Case Study: A Two-Helix Minibinder against a Bacteroidota Hpt Domain

The target was an Hpt domain-containing protein from Bacteroidota, a helical protein whose sequence may be one domain of a longer chain. Hpt domains typically relay phosphoryl groups in bacterial signalling.

Target sequence: MHPTMNSINLDYLKLMADGDQEMELTMLEMLLTELPEEFDKMKSLHTAQDWNQLSRVSHKMKSTLAFIGNDELTRANLTIEQLTKKETPPDQDEIKTIGEMMEQFGQLLPGVLSELQKVAAEY

The binder was a 64-residue minibinder, mostly two helices joined by a short loop.

Starting design: DEEDFDEEEAEADAEEFVATIAEFRKRFREFRDESRGGRVDRREFYKKARKIFKEFMEKFDFFR

A model of the two together, with the target as the first chain:
């Protein structure tokens, strides 16, 4: 088993599929498509310093990450959302934290995608 | 008193989540049955299933 820092938890996905393995595989393949696409949007918005739109994409990402069940991606995204959903723009310390969370997410993402691909290959 | 207010909303949200899952399962299975009865290949099946899943994810996000 992989270390918990890179672990996935597919309990929500399995609950939703109710034992239907074709549904499980379909959902896994959708996560493999959606997760990198949504993160690319987040990277573009972070570079543009568009905190309002970053907050909206980060909020939507919560559902995707719940189906993946990786705690570190989930917490990094939660921090990004909380620092960007405020009425005032993030200050210098908050912008630094947002950047650190974006970097952490990007560094973890390939391993999480690899784990999802391994599971999908066993169908 | 308001001590139960948050619990009542949490129970309603959970009931909506369960109902939404049941609807997603129903639609997915209906689409799969329709595809098995027709000439829809695996790529077309996955394209349609992705649309349903994306609609569910938007609904799920809305309920959170």
């Amino acid at each position: 088993m992989h270390p918990t820092m890179n672990s996935i938890n597919l309990d929500y996905l399995k609950l939703m599929a109710d034992g239907d393995q074709e549904m499980e595989l379909t959902m896994l393949e959708m996560l493999l498509t959606e997760l990198p696409e949504e993160f690319d949007k987040m990277k573009s918005l972070h570079t543009a310093q568009d905190w309002n739109q970053l907050s909206r994409v980060s909020h939507k990402m919560k559902s995707t990450l719940a189906f993946i069940g990786n705690d570190e991606l989930t917490r990094a995204n939660l921090t990004i959302e909380q620092l960007t959903k405020k009425e005032t723009p993030p200050d210098q310390d908050e912008i630094k934290t947002i950047g650190e969370m974006m970097e952490q997410f990007g560094q973890l993402l390939p391993g999480v995608l690899s784990e999802l691909q391994k599971v999908a290959a066993e169908y | 008193d308001e001590e139960d207010f948050d619990e009542e909303e949490a129970e309603a949200d959970a009931e909506e989540f369960v109902a939404t899952i049941a609807e997603f399962r129903k639609r997915f299975r209906e689409f799969r049955d329709e595809s098995r009865g027709g000439r829809v290949d695996r790529r077309e099946f996955y394209k349609k299933a992705r649309k349903i899943f994306k609609e569910f994810m938007e609904k799920f996000d809305f309920f959170r």

All structures and binding effects described here were computed, not measured in a laboratory. The starting design could not be placed reliably on the target, so its individual contacts could not be read. It was the first incumbent, the design against which each new mutant was compared.

Mutant 1. F56Y + D61P altered two positions in helix 2, the first gaining a hydroxyl and the second losing its negative charge. Neither original residue had a readable contact. The pair was predicted to be harmless, ranking level with the incumbent, which was kept. Placement remained uncertain, so the contacts offer no explanation.

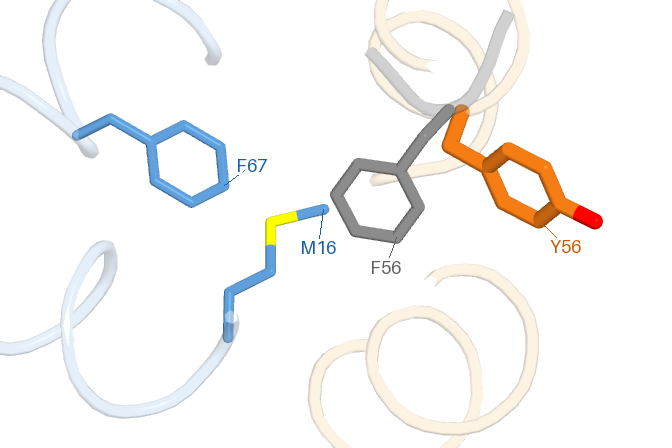
Close-up of F56Y, with the old side chain in gray, the new one in orange and the target's Met16 and Phe67 in blue. Only one of the repeated predictions is pictured each time, with dashes for its possible hydrogen bonds; the discussion ignores those that don't recur across predictions.

Mutant 2. A10D + D61E placed an acid in helix 1 and lengthened another in helix 2, again from residues without readable contacts. Binding was predicted to be essentially unchanged, and the incumbent stayed. Asp10 met nothing lasting, while Glu61 only grazed the target's His59 and Ser63, probably too little to matter.

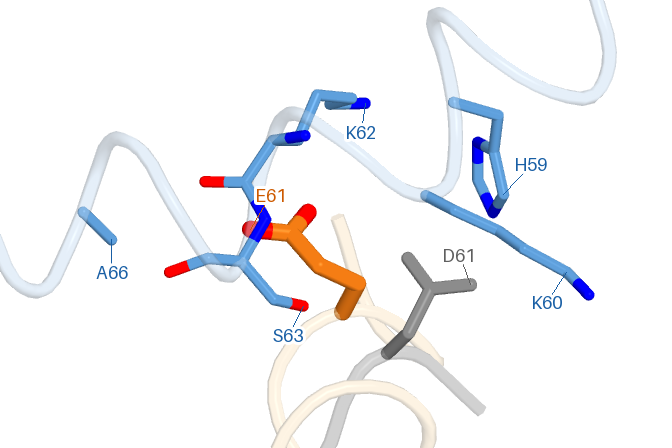
Close-up of D61E near the target's His59, Lys60, Lys62, Ser63 and Ala66.

Mutant 3. R50F + R64Y replaced two positively charged residues with aromatic ones, in helix 2 and at the C-terminal end. What the arginines touched was unknown. This mutant ranked about even with the incumbent and was not carried forward. No reliable contact appeared for either new side chain, leaving the result unexplained.

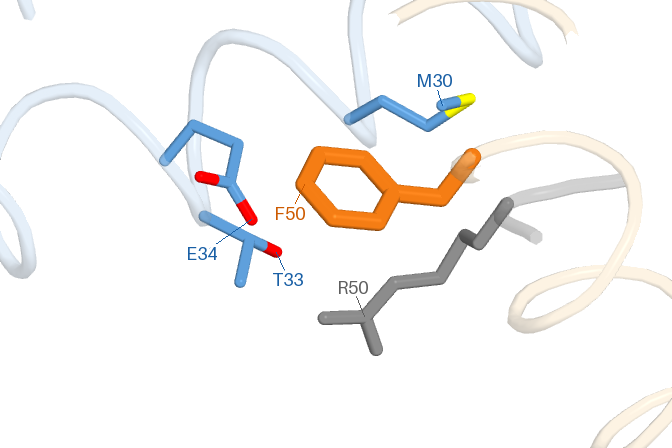
Close-up of R50F near the target's Met30, Thr33 and Glu34.

Mutant 4. A49G + F53V trimmed two nonpolar residues in helix 2, both without a readable role. The change was predicted to be neutral, and the starting design remained the incumbent. With the binder still not settled on the target, this says little about either position.

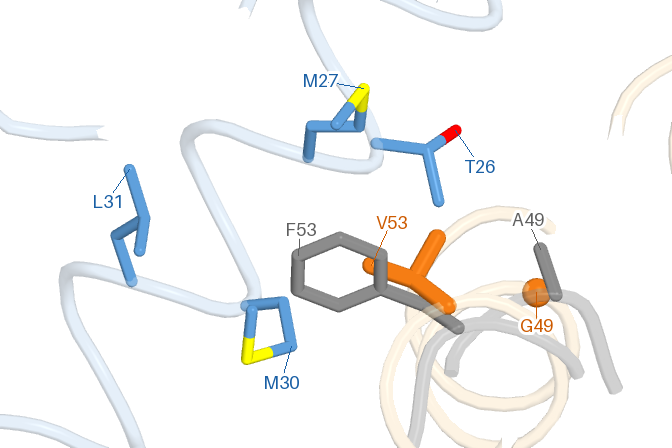
Close-up of F53V and A49G near the target's Thr26, Met27, Met30 and Leu31.

Mutant 5. R32I + R50S removed a positive charge from each helix, exchanging one arginine for a nonpolar residue and the other for a small polar one. Neither arginine had a readable contact. The mutant was predicted to boost binding greatly and became the new incumbent. A confident placement emerged, with Ile32 against the target's Glu22, Met23 and Thr26, and Ser50 against its Met30 and Glu34. Ile32 probably suits the nonpolar part of this surface, though the two mutations cannot be separated.

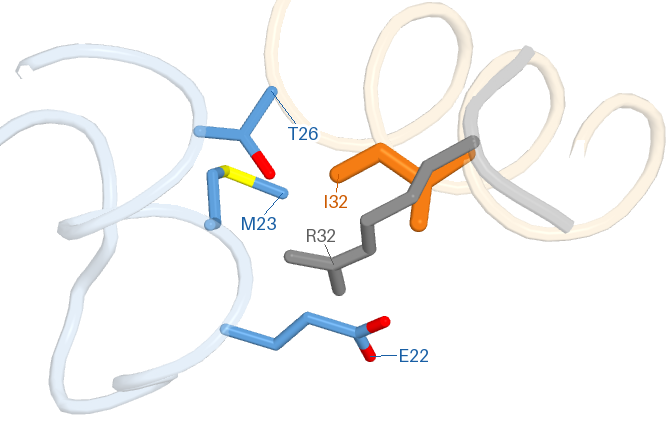
Close-up of R32I, the old binder laid onto the new pose, near the target's Glu22, Met23 and Thr26.

Mutant 6. E2I + R43K changed a residue in the N-terminal loop and one in helix 2. Glu2 had no lasting contact with the target, and Arg43 only brushed its Thr33. The pair was predicted to be harmless, and the incumbent was retained. Ile2 remained unengaged, whereas Lys43 formed a salt bridge with the target's Glu37, as opposite charges allow. That extra pairing brought no predicted gain.

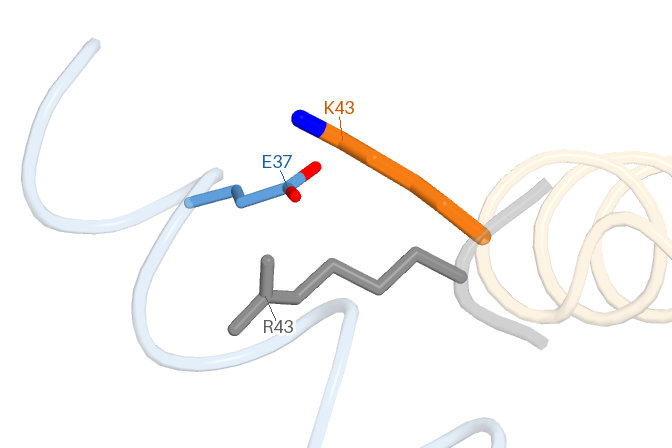
Close-up of R43K near the target's Glu37.

Mutant 7. R36K + F53V made one conservative exchange in helix 1 and one reduction in size in helix 2. Arg36 had paired with the target's Glu22, and Phe53 had lain against its Met30, Ser63 and Phe67. The mutant ranked higher and became the incumbent. Lys36 kept the salt bridge, and Val53 kept Met30 and Phe67. Binder Met57 now reached the target's Tyr12, while Tyr46 let go of Thr26. The smaller Val53 may have eased the fit, but the mutations were not tested apart.

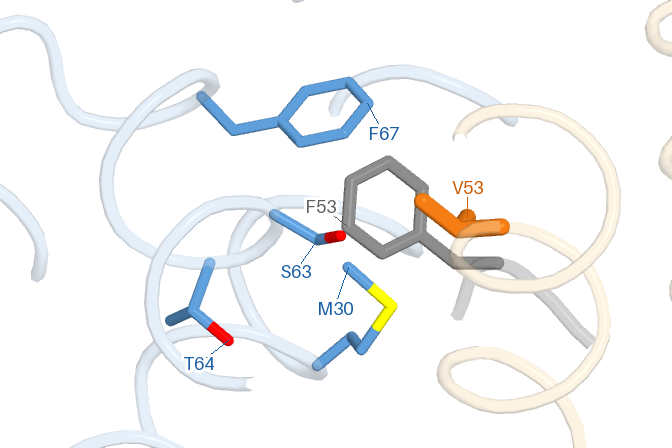
Close-up of F53V near the target's Met30, Ser63, Thr64 and Phe67.

Mutant 8. I21V + R25E + K54R altered two helix 1 positions and one in helix 2. Ile21 had rested on the target's Met16. Arg25 had made a salt bridge with Asp18 and hydrogen bonds to the backbone of Leu15 and Met16. Lys54 had paired with Glu38 and lain against Ser63. The combination was predicted to be severely harmful, so the incumbent stood. Reliable placement was lost. R25E set a negative charge where the target's Asp18 is also negative, a plausible cause that this trio cannot prove.

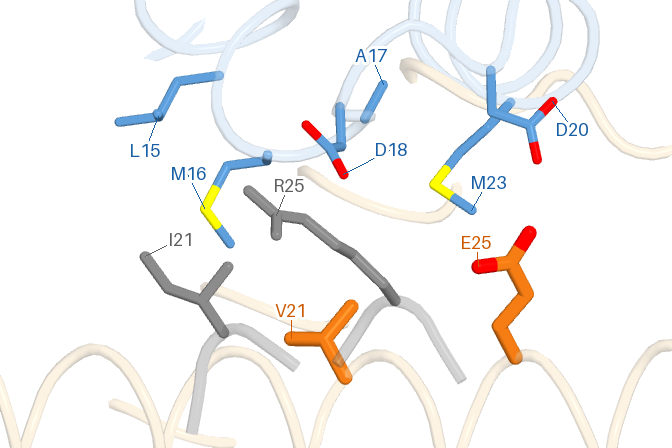
Close-up of R25E and I21V, the mutant laid onto the earlier design's pose, near the target's Leu15, Met16, Ala17, Asp18, Asp20 and Met23.

Mutant 9. R25F + R43K returned to Arg25, with its Asp18 salt bridge and backbone hydrogen bonds, and to Arg43, by then paired with the target's Glu37. Binding was predicted to diminish sharply, and the incumbent was kept. Again no trustworthy placement remained. Phenylalanine cannot replace arginine's charge opposite Asp18, which may explain the fall. R43K had been harmless in an earlier background, though it was not isolated here.

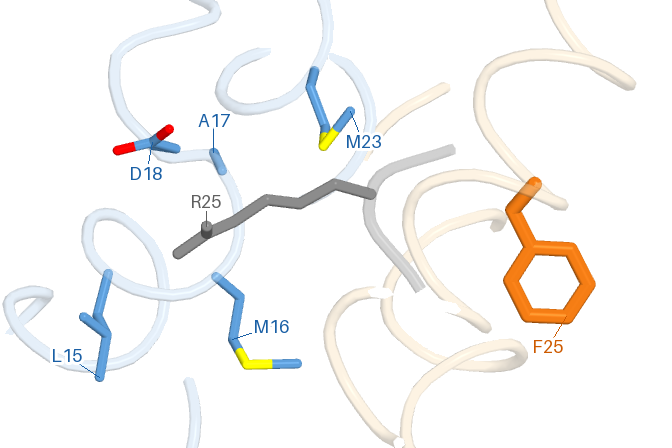
Close-up of R25F, the mutant laid onto the earlier design's pose, near the target's Leu15, Met16, Ala17, Asp18 and Met23.

Mutant 10. F28Y + R29F + K47Y made three changes across both helices. Phe28 had sat against the target's Met23, Thr26 and Met27, Arg29 had bridged to Asp20 and Glu22, and Lys47 had lightly met Glu34. The mutant ranked far lower and was set aside. The placement dissolved. Losing Arg29's positive charge beside two acids probably contributed, but the share of each mutation is unknown.

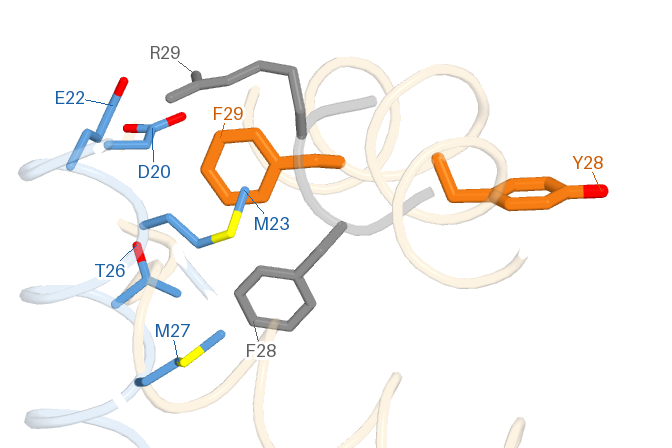
Close-up of F28Y and R29F, the mutant laid onto the earlier design's pose, near the target's Asp20, Glu22, Met23, Thr26 and Met27.

Mutant 11. E2I + E3L swapped two acidic residues in the N-terminal loop for nonpolar ones. Neither glutamate had a lasting contact with the target. The swap was predicted to be harmless, and the incumbent did not change. Both new residues also stayed clear of the target, which fits the flat result. Elsewhere, binder Glu58 picked up a hydrogen bond with the target's His59, without evident benefit.

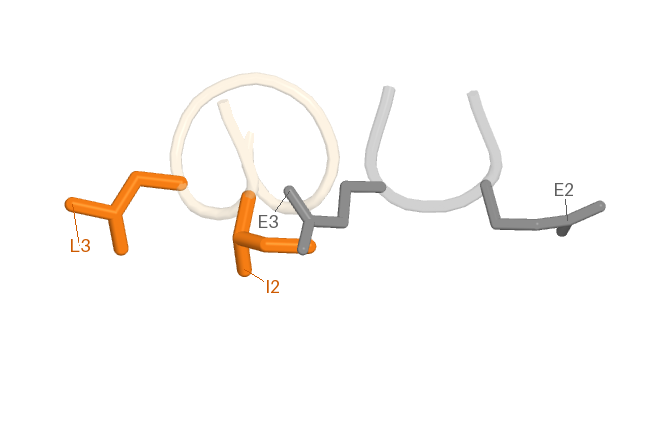
Close-up of E2I and E3L, the old binder laid onto the new pose, with no target residue close enough to be drawn.

Mutant 12. F28S + I32V reduced two nonpolar side chains in helix 1. Phe28 had covered the target's Met23, Thr26 and Met27, while Ile32 had covered Glu22, Met23 and Thr26. The pair was predicted to be strongly harmful and was not adopted. No dependable placement survived. Serine is small and polar, a poor substitute for phenylalanine beside methionines, so F28S is the likelier culprit, though not a proven one.

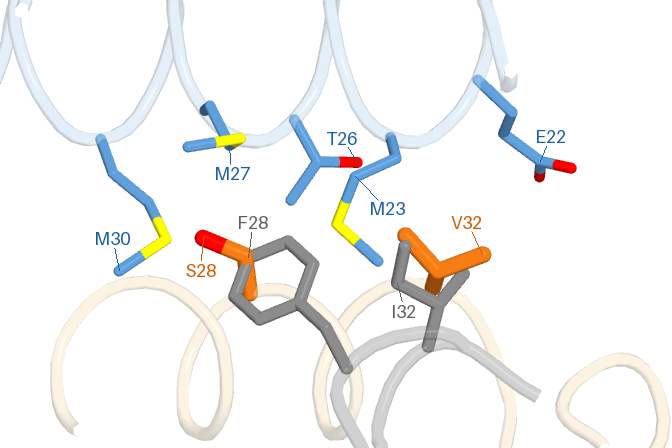
Close-up of I32V and F28S near the target's Glu22, Met23, Thr26, Met27 and Met30.

Mutant 13. E2I + M57G + F60V joined a loop change to two reductions in helix 2. Glu2 touched nothing lasting, Met57 lay against the target's Tyr12, Ser63 and Phe67, and Phe60 only skimmed Met16. The mutant was predicted to be helpful and became the incumbent. Gly57 kept just a faint touch on Ser63, and Val60 kept nothing. Binder Lys54 gained contact with the target's Lys60, and Glu58 a hydrogen bond with His59. These contacts do not clearly explain the gain, and no single mutation can claim it.

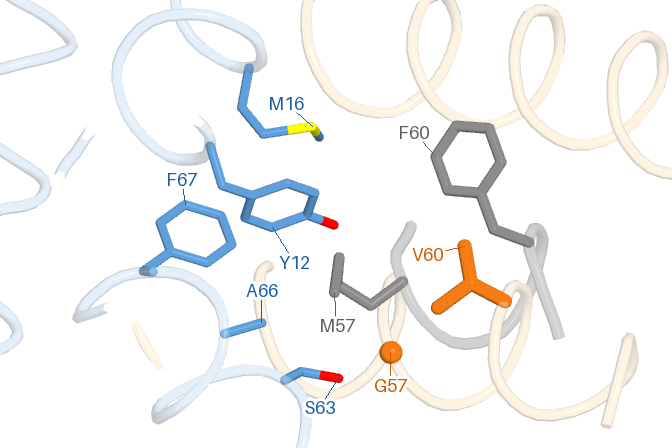
Close-up of M57G and F60V near the target's Tyr12, Met16, Ser63, Ala66 and Phe67.

Mutant 14. S50H + R64P enlarged a helix 2 residue and changed the C-terminal one. Ser50 had rested on the target's Met30 and Glu34, and Arg64 had lightly met Lys62. Predicted binding held level, and the incumbent remained. His50 reached Met30, Glu34, Glu38 and Thr64, with hydrogen bonds to Glu34 and Thr64, while Pro64 touched nothing lasting. Binder Asp33 also came near the target's Glu22, and that repulsion may have offset the new contacts.

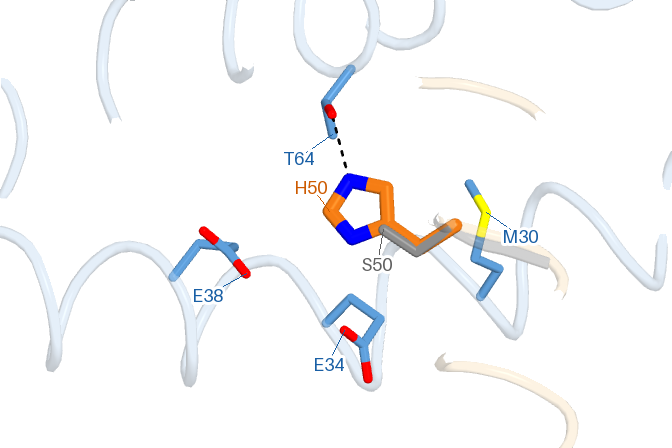
Close-up of S50H near the target's Met30, Glu34, Glu38 and Thr64.

Mutant 15. F24Q + R43M + E58I changed one helix 1 residue and two in helix 2. Phe24 had lain against the target's Met16 and Met27, Arg43 had paired with Glu37, and Glu58 had hydrogen-bonded with His59. The trio was predicted to diminish binding severely, so the incumbent stayed. Confidence in the placement vanished. Polar glutamine probably suits the two methionines less well than phenylalanine, but the other losses may also have counted.

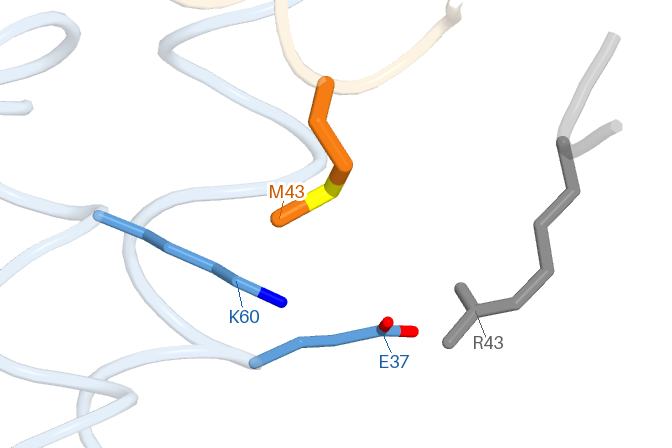
Close-up of R43M, the mutant laid onto the earlier design's pose, near the target's Glu37 and Lys60.

Mutant 16. Y46L + A49G + F56M altered three helix 2 residues. Tyr46 had hydrogen-bonded with the target's Glu29 and covered Met30 and Thr33, Ala49 had sat on Met30, and Phe56 on Met16. This mutant ranked lower and was dropped. Leu46 kept the same neighbors but not the hydrogen bond, Gly49 scarcely met Met30, and Met56 had no lasting contact. Binder Arg25 also lost its salt bridge with Asp18. The combined losses fit the decline.

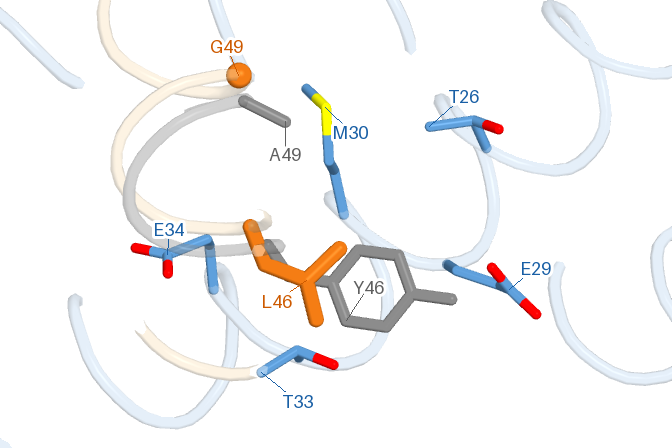
Close-up of Y46L and A49G near the target's Thr26, Glu29, Met30, Thr33 and Glu34.

Mutant 17. F28L + A49D changed one residue in each helix. Phe28 had covered the target's Met23, Thr26 and Met27, and Ala49 its Met30. The pair was predicted to be very harmful, leaving the incumbent in place. The binder shifted on the target: Leu28 kept the two methionines but not Thr26, Asp49 held nothing, and Arg25 lost its Asp18 salt bridge. A charged aspartate probably sits badly beside nonpolar Met30, though F28L may share the blame.

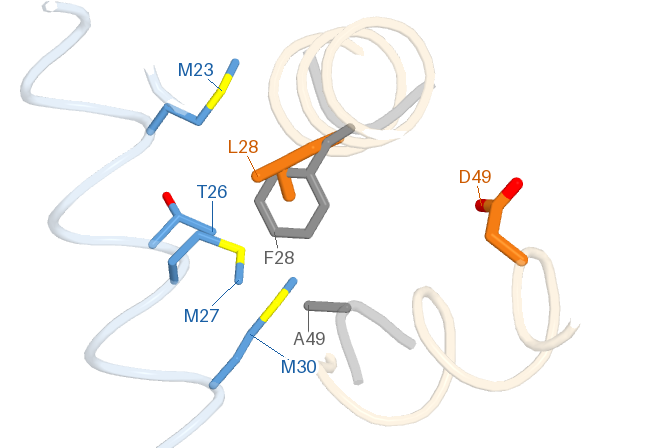
Close-up of F28L and A49D near the target's Met23, Thr26, Met27 and Met30.

Mutant 18. Y46N + E58R + D61E made three changes in helix 2. Tyr46 had met the target's Glu29, Met30 and Thr33, Glu58 had hydrogen-bonded with His59, and Asp61 had grazed Lys62. The mutant was predicted to be harmful, and the incumbent was kept. Asn46 held Met30 and Thr33 but lost Glu29, Arg58 only skimmed Ser63, and Glu61 met nothing lasting. Binder Phe56 also left Met16. Asparagine's smaller, non-aromatic side chain may cover less of the surface.

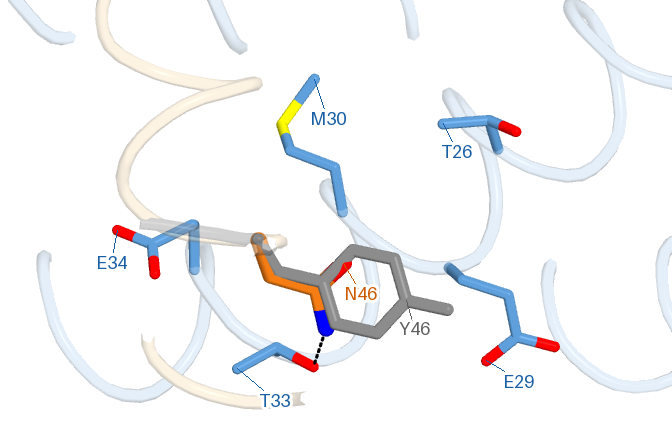
Close-up of Y46N near the target's Thr26, Glu29, Met30, Thr33 and Glu34.

The best design overall was mutant 13, which ranked far above the starting design and had a confident predicted interface. It carried R32I, R50S, R36K, F53V, E2I, M57G and F60V.

Final design: DIEDFDEEEAEADAEEFVATIAEFRKRFREFIDESKGGRVDRREFYKKASKIVKEFGEKVDFFR

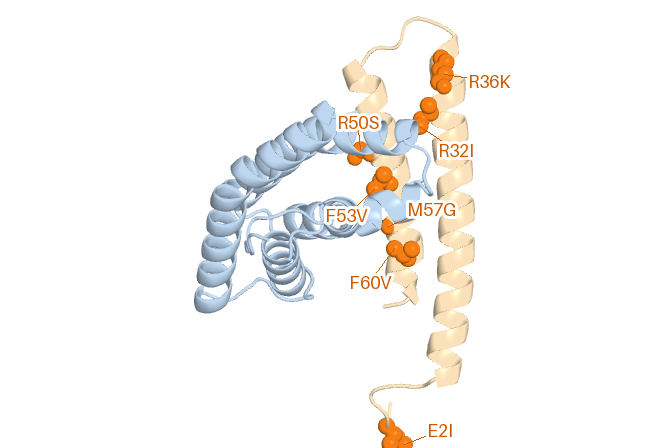
The whole final complex, with the target in pale blue, the binder in pale orange and the side chains that differ from the start as orange spheres.

What the predictions favor for this target is a nonpolar core flanked by positive charges. In helix 1, Ile21, Phe24, Phe28 and Ile32 cover a surface rich in methionine (Met16, Met23 and Met27). Tyrosine, serine and leucine at position 28 all accompanied large predicted losses, though never alone. Around that core, the target's acids call for basic partners: Arg25 for Asp18, Arg29 for Asp20 and Glu22, Lys36 for Glu22, Arg43 and Lys47 for Glu37, and Lys54 for Glu38. Arg25 looks especially important, since both replacements accompanied a collapse, but other mutations were always present.

In helix 2, the predictions favor tyrosine at 46, a small nonpolar residue at 49 and valine at 53, all near Met30. Position 50 accepted serine or histidine equally well. Gly57 and Val60 belonged to a successful combination, but their separate effects are unknown. Positions 2 and 3 lie away from the target and tolerated nonpolar replacements. The main things to avoid are acidic residues facing the target's acids, polar or charged residues against its methionines, and the assumption that more contacts must mean stronger predicted binding.